Biochemist: Which surface does this nanobody cover on its target, a bacterial ribbon-helix-helix protein of the CopG family?

The target sequence is: MAPTSTMTIRLPVDILNRLAELARSTDRSKSYLATKAIEEYVVAQEWQIKAIEEAIREAEAPGAVFHDHADVVARMRRKIAAKKE

The starting nanobody is: QVQLVESGGGSVQAGGSLRLSCAASGQTRDVSAFGWFRQAPGKEREGVAALGTILGSTYYADSVKGRFTVSLDNAKNTVYLQMNSLKPEDTALYYCAAVGTPLGPPGSPSSYDYWGQGTQVTVSA

Backbone model:
């Protein structure tokens, strides 16, 4: 079993009430739904970042060399922002 | 406790389209992600597409982006892979996979617990 720990979050009341309704409609707890949503969000974001980093590397000439991680991260952030707009 | 049955495979000419289906049964409420994989003769099984069931997040391998679309029909517990602009390189045995807690990479076979038997897709030049 994977280890677990607790996190406490504060939500707008309207959002919490809508989560409670979804929990009832799907016969799950609010905690279950929140946990699954956070899990999916994290995995999806990590893979999007990796995919963009690889695309940047492939699009640049083989002779191009980055001096450090900060340059790569900055380029990735610009590409991600452009796609989401 | 989840059974997956793929269908919709077949032969098609390059440039054509096919839609694969994956019917899920059993404890499907516990599934949080589905994946599509393929394996060509002499090659390792590779991830093609994946779908998260909670947020609808999608993953596509670079080789299929813009051509393939994964989707889920919750009412039928059926996952689809719409494959357009097919190429001979897409020829492979296509597998559906599922997992309850998708904490690993979406394109990795080790991230999934349940597998179908596969459906053959053959794309002729």
């Amino acid at each position: 079993m994977a280890p677990t720990s607790t996190m406490t979050i504060r939500l707008p009341v309207d959002i919490l009430n809508r989560l409670a309704e979804l929990a009832r409609s799907t016969d799950r707890s609010k905690s279950y739904l929140a946990t699954k949503a956070i899990e999916e969000y994290v995995v999806a974001q990590e893979w999007q970042i990796k995919a963009i980093e690889e695309a940047i590397r492939e699009a640049e000439a083989p002779g191009a060399v980055f001096h450090d991680h900060a340059d790569v991260v900055a380029r990735m952030r610009r590409k991600i922002a452009a796609k989401k707009e | 406790q989840v059974q997956l049955v793929e269908s919709g495979g077949g032969s098609v000419q390059a440039g054509g389209s096919l839609r694969l289906s994956c019917a899920a049964s059993g404890q499907t409420r516990d599934v949080s992600a589905f994946g599509w994989f393929r394996q060509a003769p002499g090659k390792e099984r590779e991830g093609v597409a994946a779908l998260g069931t909670i947020l609808g997040s999608t993953y596509y391998a670079d080789s299929v982006k813009g051509r393939f679309t994964v989707s889920l029909d919750n009412a039928k517990n059926t996952v689809y892979l719409q494959m357009n602009s097919l190429k001979p390189e897409d020829t492979a045995l296509y597998y559906c996979a599922a997992v309850g807690t998708p904490l690993g990479p979406p394109g990795s076979p080790s991230s999934y617990d349940y597998w179908g038997q596969g459906t053959q897709v053959t794309v002729s030049a």

Structural biologist: Mainly a helical face running from target Lys36 through Glu40 to Trp47, plus a loop around Arg28. Numbering is sequential along each chain and follows no antibody scheme. None of these binders has been made or tested, so all structures and outcomes are predictions.

Biochemist: Would Ile54→His in CDR2 hurt the binder's grip?

Structural biologist: No, predicted binding holds about steady, so the starting design remains the incumbent, our best so far. Ile54 rests against target Lys36 and Ala37 while its backbone hydrogen-bonds to Glu40. Histidine gives up Ala37 but keeps the rest, which apparently suffices.

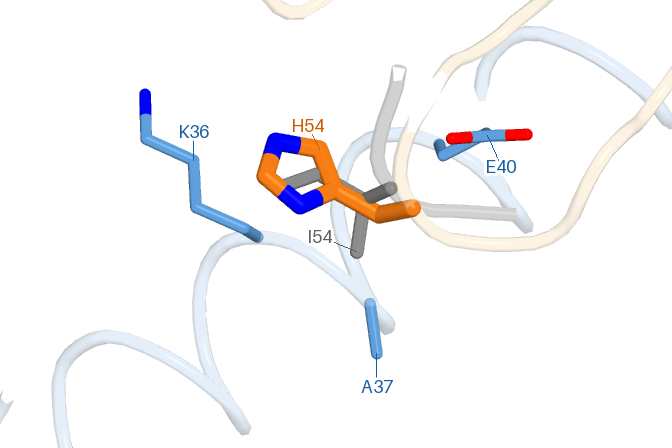
Ile54→His beside target Lys36, Ala37 and Glu40, with the old side chain gray, the new one orange and target residues blue. Here and below, any dashes link polar atoms that lie close in one sampled model; a bond that most other predictions lack is treated as absent in the text.

Biochemist: With Arg29→His, Asp30→Ser and Gly100→Glu together, would the binder hold on more firmly?

Structural biologist: No, far less firmly, the prediction says. In the incumbent's CDR1, Arg29 hydrogen-bonds to the target loop and Asp30 forms a salt bridge with target Arg28. In CDR3, the Gly100 backbone bonds to target Lys36. The mutant has no reliable placement. Losing the salt bridge could contribute, but the mutations cannot be judged separately.

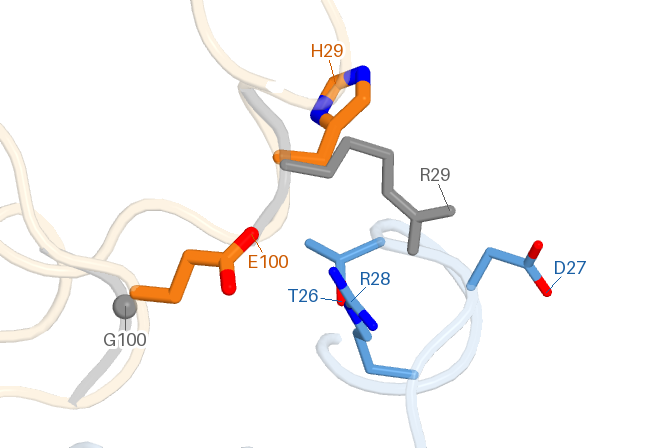
Arg29→His and Gly100→Glu overlaid on the incumbent's pose, with target Thr26, Asp27 and Arg28.

Biochemist: I wonder whether Arg29→Ala alone holds the target more firmly than the incumbent does.

Structural biologist: No, less firmly in the model. Binder Arg29 hydrogen-bonds to the backbone of target Thr26 and Asp27 and leans on Arg28, despite their shared positive charge. Alanine cannot make side-chain hydrogen bonds, and the binding geometry becomes uncertain. Those contacts seem to outweigh any repulsion.

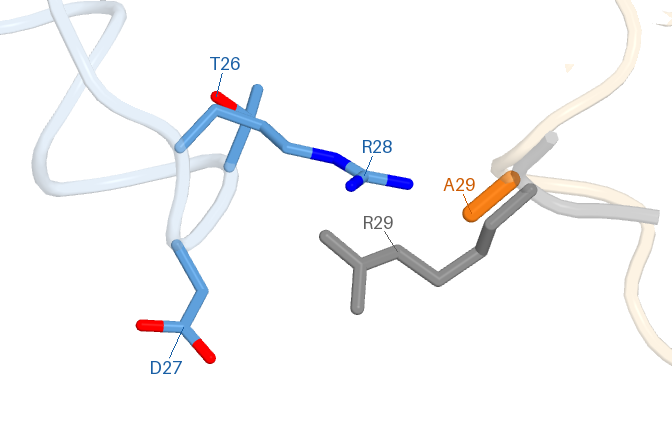
Arg29→Ala beside target Thr26, Asp27 and Arg28.

Biochemist: What do you predict for complex formation with Ile54→Glu, Pro102→Leu and Pro106→Leu?

Structural biologist: It is predicted to be strongly disfavoured. In the incumbent's CDR3, Pro102 grazes target Glu39 and Val43, and Pro106 lies against Trp47. No dependable arrangement emerges for the mutant. Glutamate at binder position 54 might be repelled by target Glu40, though either proline replacement could also be responsible.

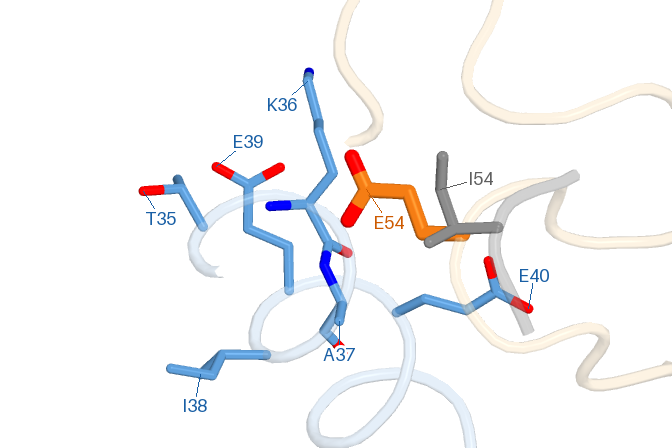
Ile54→Glu overlaid on the incumbent's pose, with target Thr35 through Glu40.

Biochemist: Would Asp30→Trp, Ser32→Glu and Leu55→Trp together be a gain or a loss?

Structural biologist: A large predicted loss, with no clear docking position. The salt bridge to target Arg28 loses its acid, and binder Ser32, which skims target Lys36 and Glu40, becomes negatively charged. Leu55 in CDR2, nestled against target Ala37, Glu40 and Tyr41, becomes much bulkier. Any of these could do harm.

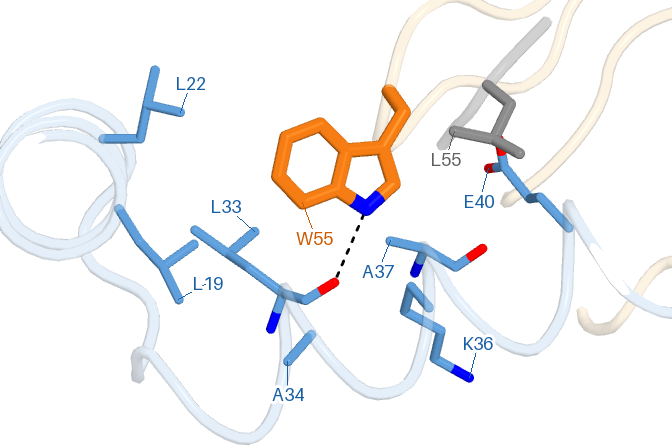
Leu55→Trp with target residues including Leu33, Lys36, Ala37 and Glu40.

Biochemist: Would Pro106→Ile loosen the binder's grip?

Structural biologist: Yes, it is expected to weaken binding. The proline ring sits against target Trp47, a common pairing with aromatic side chains. Isoleucine is also hydrophobic, yet the mutant cannot be placed with confidence. Proline's shape, or its restraint on the CDR3 backbone, probably matters here.

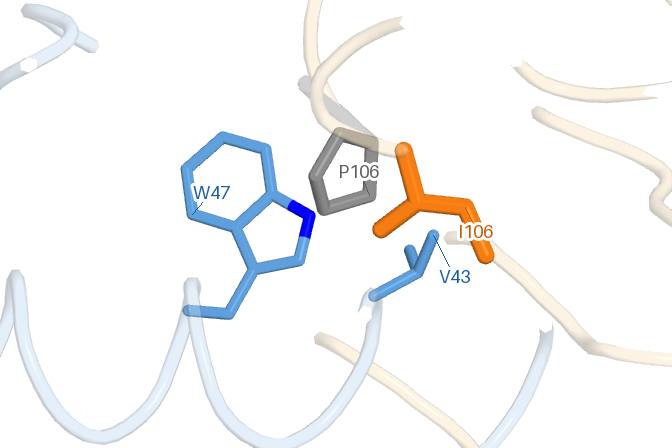
Pro106→Ile beside target Val43 and Trp47.

Biochemist: With Leu55→Gln, would the binder hold on more firmly?

Structural biologist: No, predicted binding is far weaker. Leucine offers a nonpolar surface to target Ala37, Tyr41 and the Glu40 side of that patch. Glutamine is similar in size but polar, and its contacts cannot be assigned reliably. Burying an amide there is probably costly.

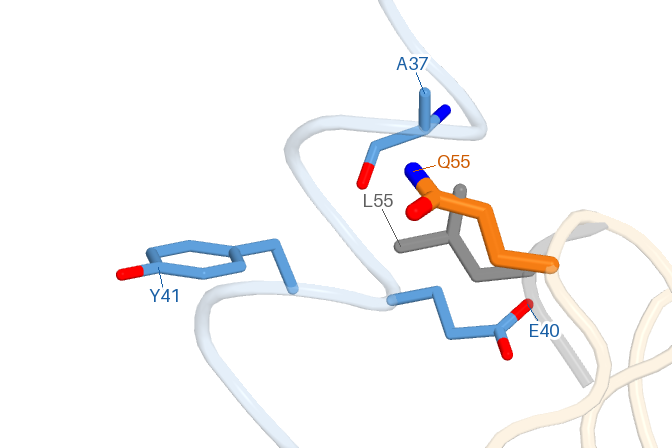
Leu55→Gln overlaid on the incumbent's pose, with target Ala37, Glu40 and Tyr41.

Biochemist: I'm curious whether Gly52→Asn binds more firmly than the incumbent.

Structural biologist: No, much less firmly, as computed. Gly52 in CDR2 only brushes target Glu40, and the mutant finds no convincing position. Binder residues 54 to 57 all hydrogen-bond to that glutamate through their backbone, so adding a side chain nearby may crowd or reshape this cradle.

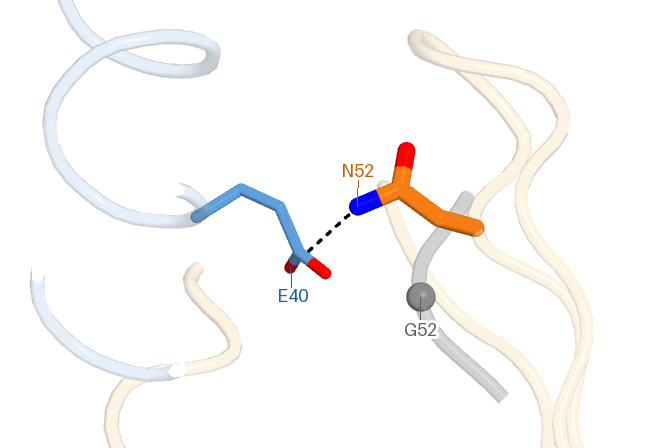
Gly52→Asn beside target Glu40.

Biochemist: Predict how Leu55→Arg affects complex formation.

Structural biologist: It is strongly disfavoured in the prediction. A long, charged side chain replaces the leucine lying against target Ala37, Glu40 and Tyr41, and the complex becomes poorly defined. Arginine could in principle pair with Glu40, but this spot appears to need compact, nonpolar packing instead.

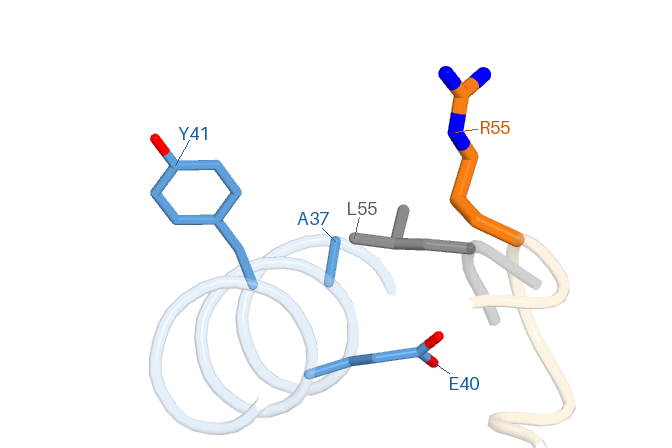
Leu55→Arg overlaid on the incumbent's pose, with target Ala37, Glu40 and Tyr41.

Biochemist: Would Arg29→His, Ala33→Arg and Gly107→Leu be a gain or a loss?

Structural biologist: A predicted gain, and this mutant becomes the incumbent. His29 gives up the bonds to target Thr26 and Asp27 but hydrogen-bonds to Arg28, without arginine's like charge. Binder positions 33 and 107 previously lack steady contacts; now Arg33 grazes target Val43 and Leu107 covers Trp47. Binder Tyr59 also gains packing against target Val43 and Ala44, as does binder Pro106 against Val43. Broader hydrophobic contact plausibly helps, though no single mutation can take the credit.

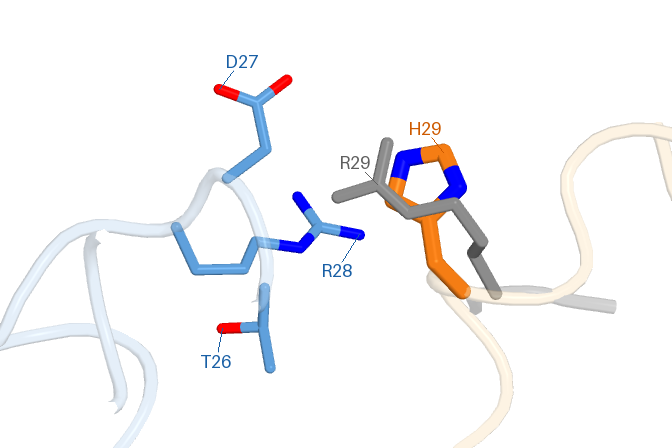
Arg29→His beside target Thr26, Asp27 and Arg28.

Biochemist: Would the reversal Arg33→Ala hurt the grip?

Structural biologist: Yes, modelled binding weakens, so Arg33 contributes and stays. Alanine loses only a faint touch on target Val43, which hardly explains the result. This CDR1 arginine might support the neighbouring binder loops, but that is conjecture.

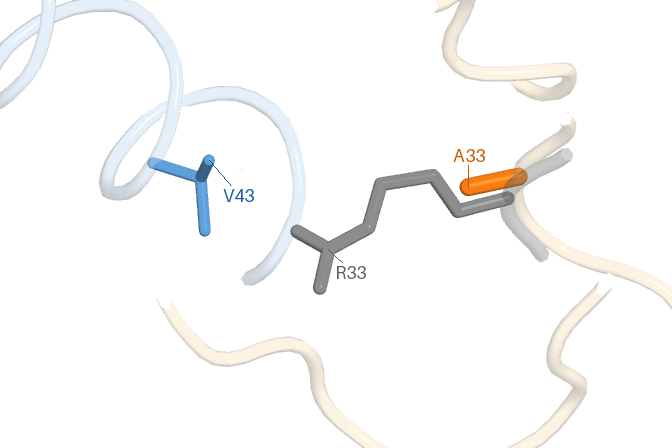
Arg33→Ala beside target Val43.

Biochemist: With Tyr59→Asn, would the binder hold on more firmly?

Structural biologist: No, far less firmly in the prediction. Tyr59 in CDR2 spreads across target Val43, Ala44 and Trp47. With asparagine, the binder's placement is unresolved. A short, polar side chain presumably cannot replace an aromatic ring on this hydrophobic patch.

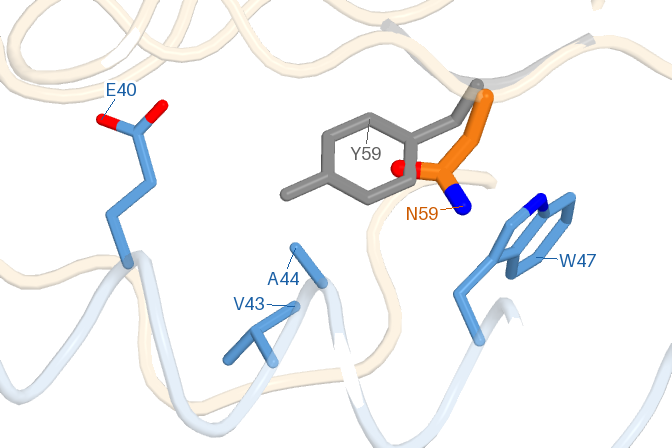
Tyr59→Asn overlaid on the incumbent's pose, with target Glu40, Val43, Ala44 and Trp47.

Biochemist: I wonder whether Ser57→His leaves the target more firmly bound.

Structural biologist: No, about as firmly in the model, so the incumbent keeps serine. Both residues hydrogen-bond to target Glu40 through backbone and side chain, while histidine shifts the packing from Glu40 to Ala44. This CDR2 position seems to accept extra size when those bonds survive.

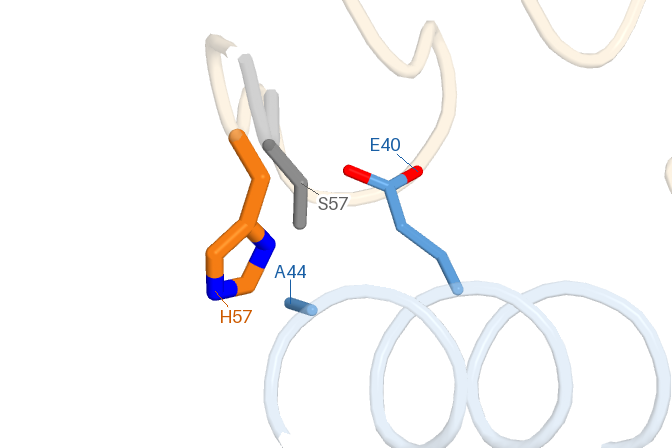
Ser57→His beside target Glu40 and Ala44.

Biochemist: What is your prediction for complex formation with Tyr59→Val?

Structural biologist: It is predicted to be heavily disfavoured, with no trustworthy bound structure. Valine is hydrophobic but probably too short to span target Val43, Ala44 and Trp47 as tyrosine does. Together with the asparagine mutant, this suggests a need for the ring's reach and broad surface.

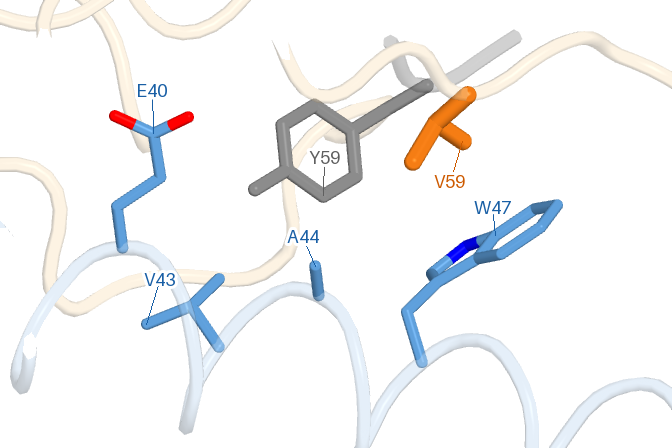
Tyr59→Val beside target Glu40, Val43, Ala44 and Trp47.

Biochemist: Would Pro102→Leu on its own be a gain or a loss?

Structural biologist: Neither, by prediction, and the incumbent stands. Proline lightly touches target Lys36, Glu39 and Val43, whereas leucine presses against Glu39 and Glu40. Binder Ser32 gains a hydrogen bond to target Lys36, but framework Asp62 comes near the target's like-charged Glu54. These effects may cancel.

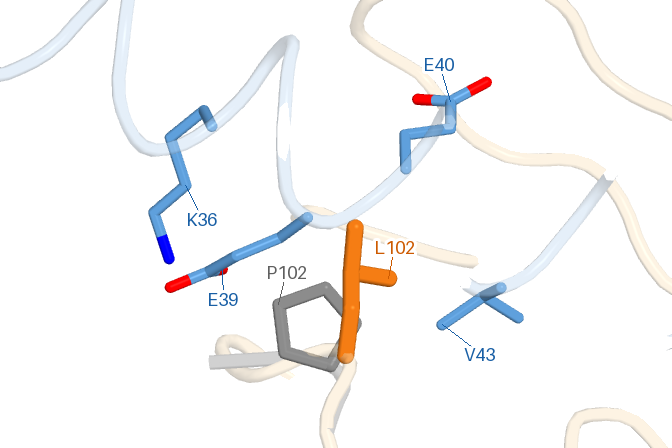
Pro102→Leu beside target Lys36, Glu39, Glu40 and Val43.

Biochemist: Would Ile54→His hurt the grip of the current incumbent?

Structural biologist: No, it improves predicted binding and is carried forward. As before, histidine keeps the packing against target Lys36 and the backbone bond to Glu40 while losing Ala37. The contacts do not explain the gain, but a mutation that is neutral in one background can evidently help in another.

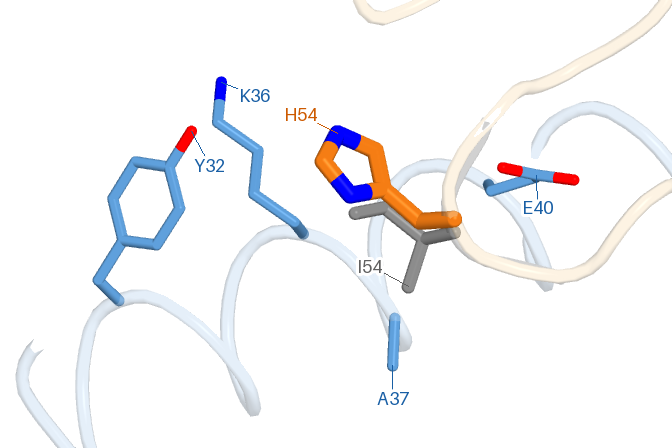
Ile54→His beside target Tyr32, Lys36, Ala37 and Glu40.

Biochemist: With Pro102→Ala, would the binder hold on more firmly?

Structural biologist: Yes, more firmly as computed, making this the new incumbent. Proline skims target Glu39 and Val43, and alanine only Val43, so added contact is no explanation. Perhaps a small, less constrained residue lets CDR3 settle, a benefit that leucine's bulk might offset.

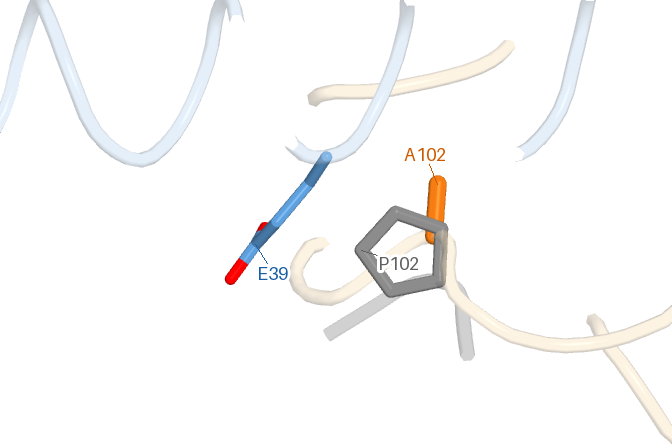
Pro102→Ala beside target Glu39.

Biochemist: I'm curious whether Leu55→Tyr binds more firmly than that incumbent.

Structural biologist: No, far less firmly in the prediction, so leucine stays. Tyrosine keeps the backbone bond to target Glu40 and the packing against Glu40 and Tyr41, but loses Ala37. Binder Thr53 gains a backbone bond to Glu40, and binder Asp62 is no longer near target Glu54, yet neither change compensates. The ring probably fits this spot poorly.

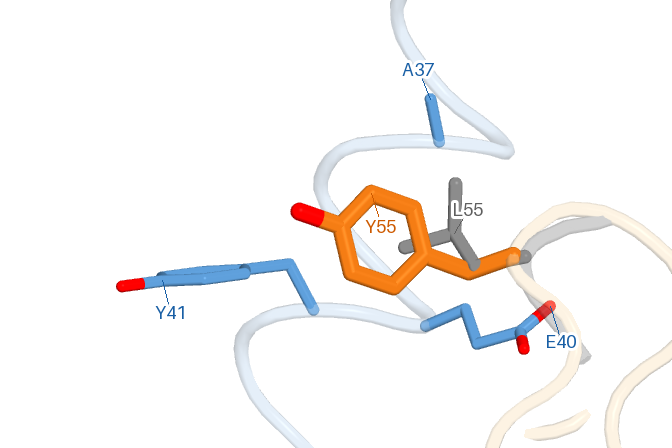
Leu55→Tyr beside target Ala37, Glu40 and Tyr41.

Biochemist: Which design is best overall?

Structural biologist: The one carrying Arg29→His, Ala33→Arg, Ile54→His, Pro102→Ala and Gly107→Leu. It is predicted to bind far better than the starting nanobody, with a confidently modelled interface.

Its sequence is: QVQLVESGGGSVQAGGSLRLSCAASGQTHDVSRFGWFRQAPGKEREGVAALGTHLGSTYYADSVKGRFTVSLDNAKNTVYLQMNSLKPEDTALYYCAAVGTALGPPLSPSSYDYWGQGTQVTVSA

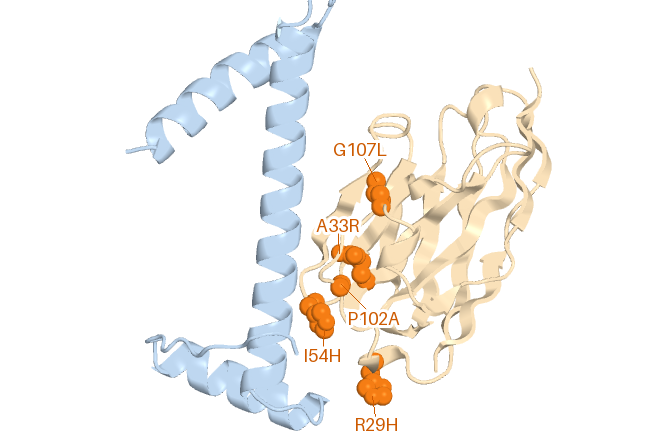
The whole final complex, with the target pale blue, the binder pale orange and side chains that differ from the start as orange spheres.

Biochemist: So what does this target want from a binder?

Structural biologist: The predictions favour a CDR2 backbone that cradles target Glu40 through binder residues 54 to 57. That goes with glycine at 52, histidine at 54 against target Lys36, and a hydrogen-bonding side chain at 57. Binder position 55 prefers leucine's compact, nonpolar shape against target Ala37 and Tyr41, and position 59 an aromatic ring across Val43, Ala44 and Trp47.

In CDR3, they favour Pro106 and Leu107 around target Trp47, although Leu107 is never assessed alone, with Leu103 against target Glu39 and a small alanine at 102. In CDR1, the best design keeps Arg33 and pairs Asp30 with target Arg28. The predictions argue against polar, charged or aromatic replacements at binder position 55, short side chains at 59, added bulk at 52, alanine at 29 and isoleucine at 106.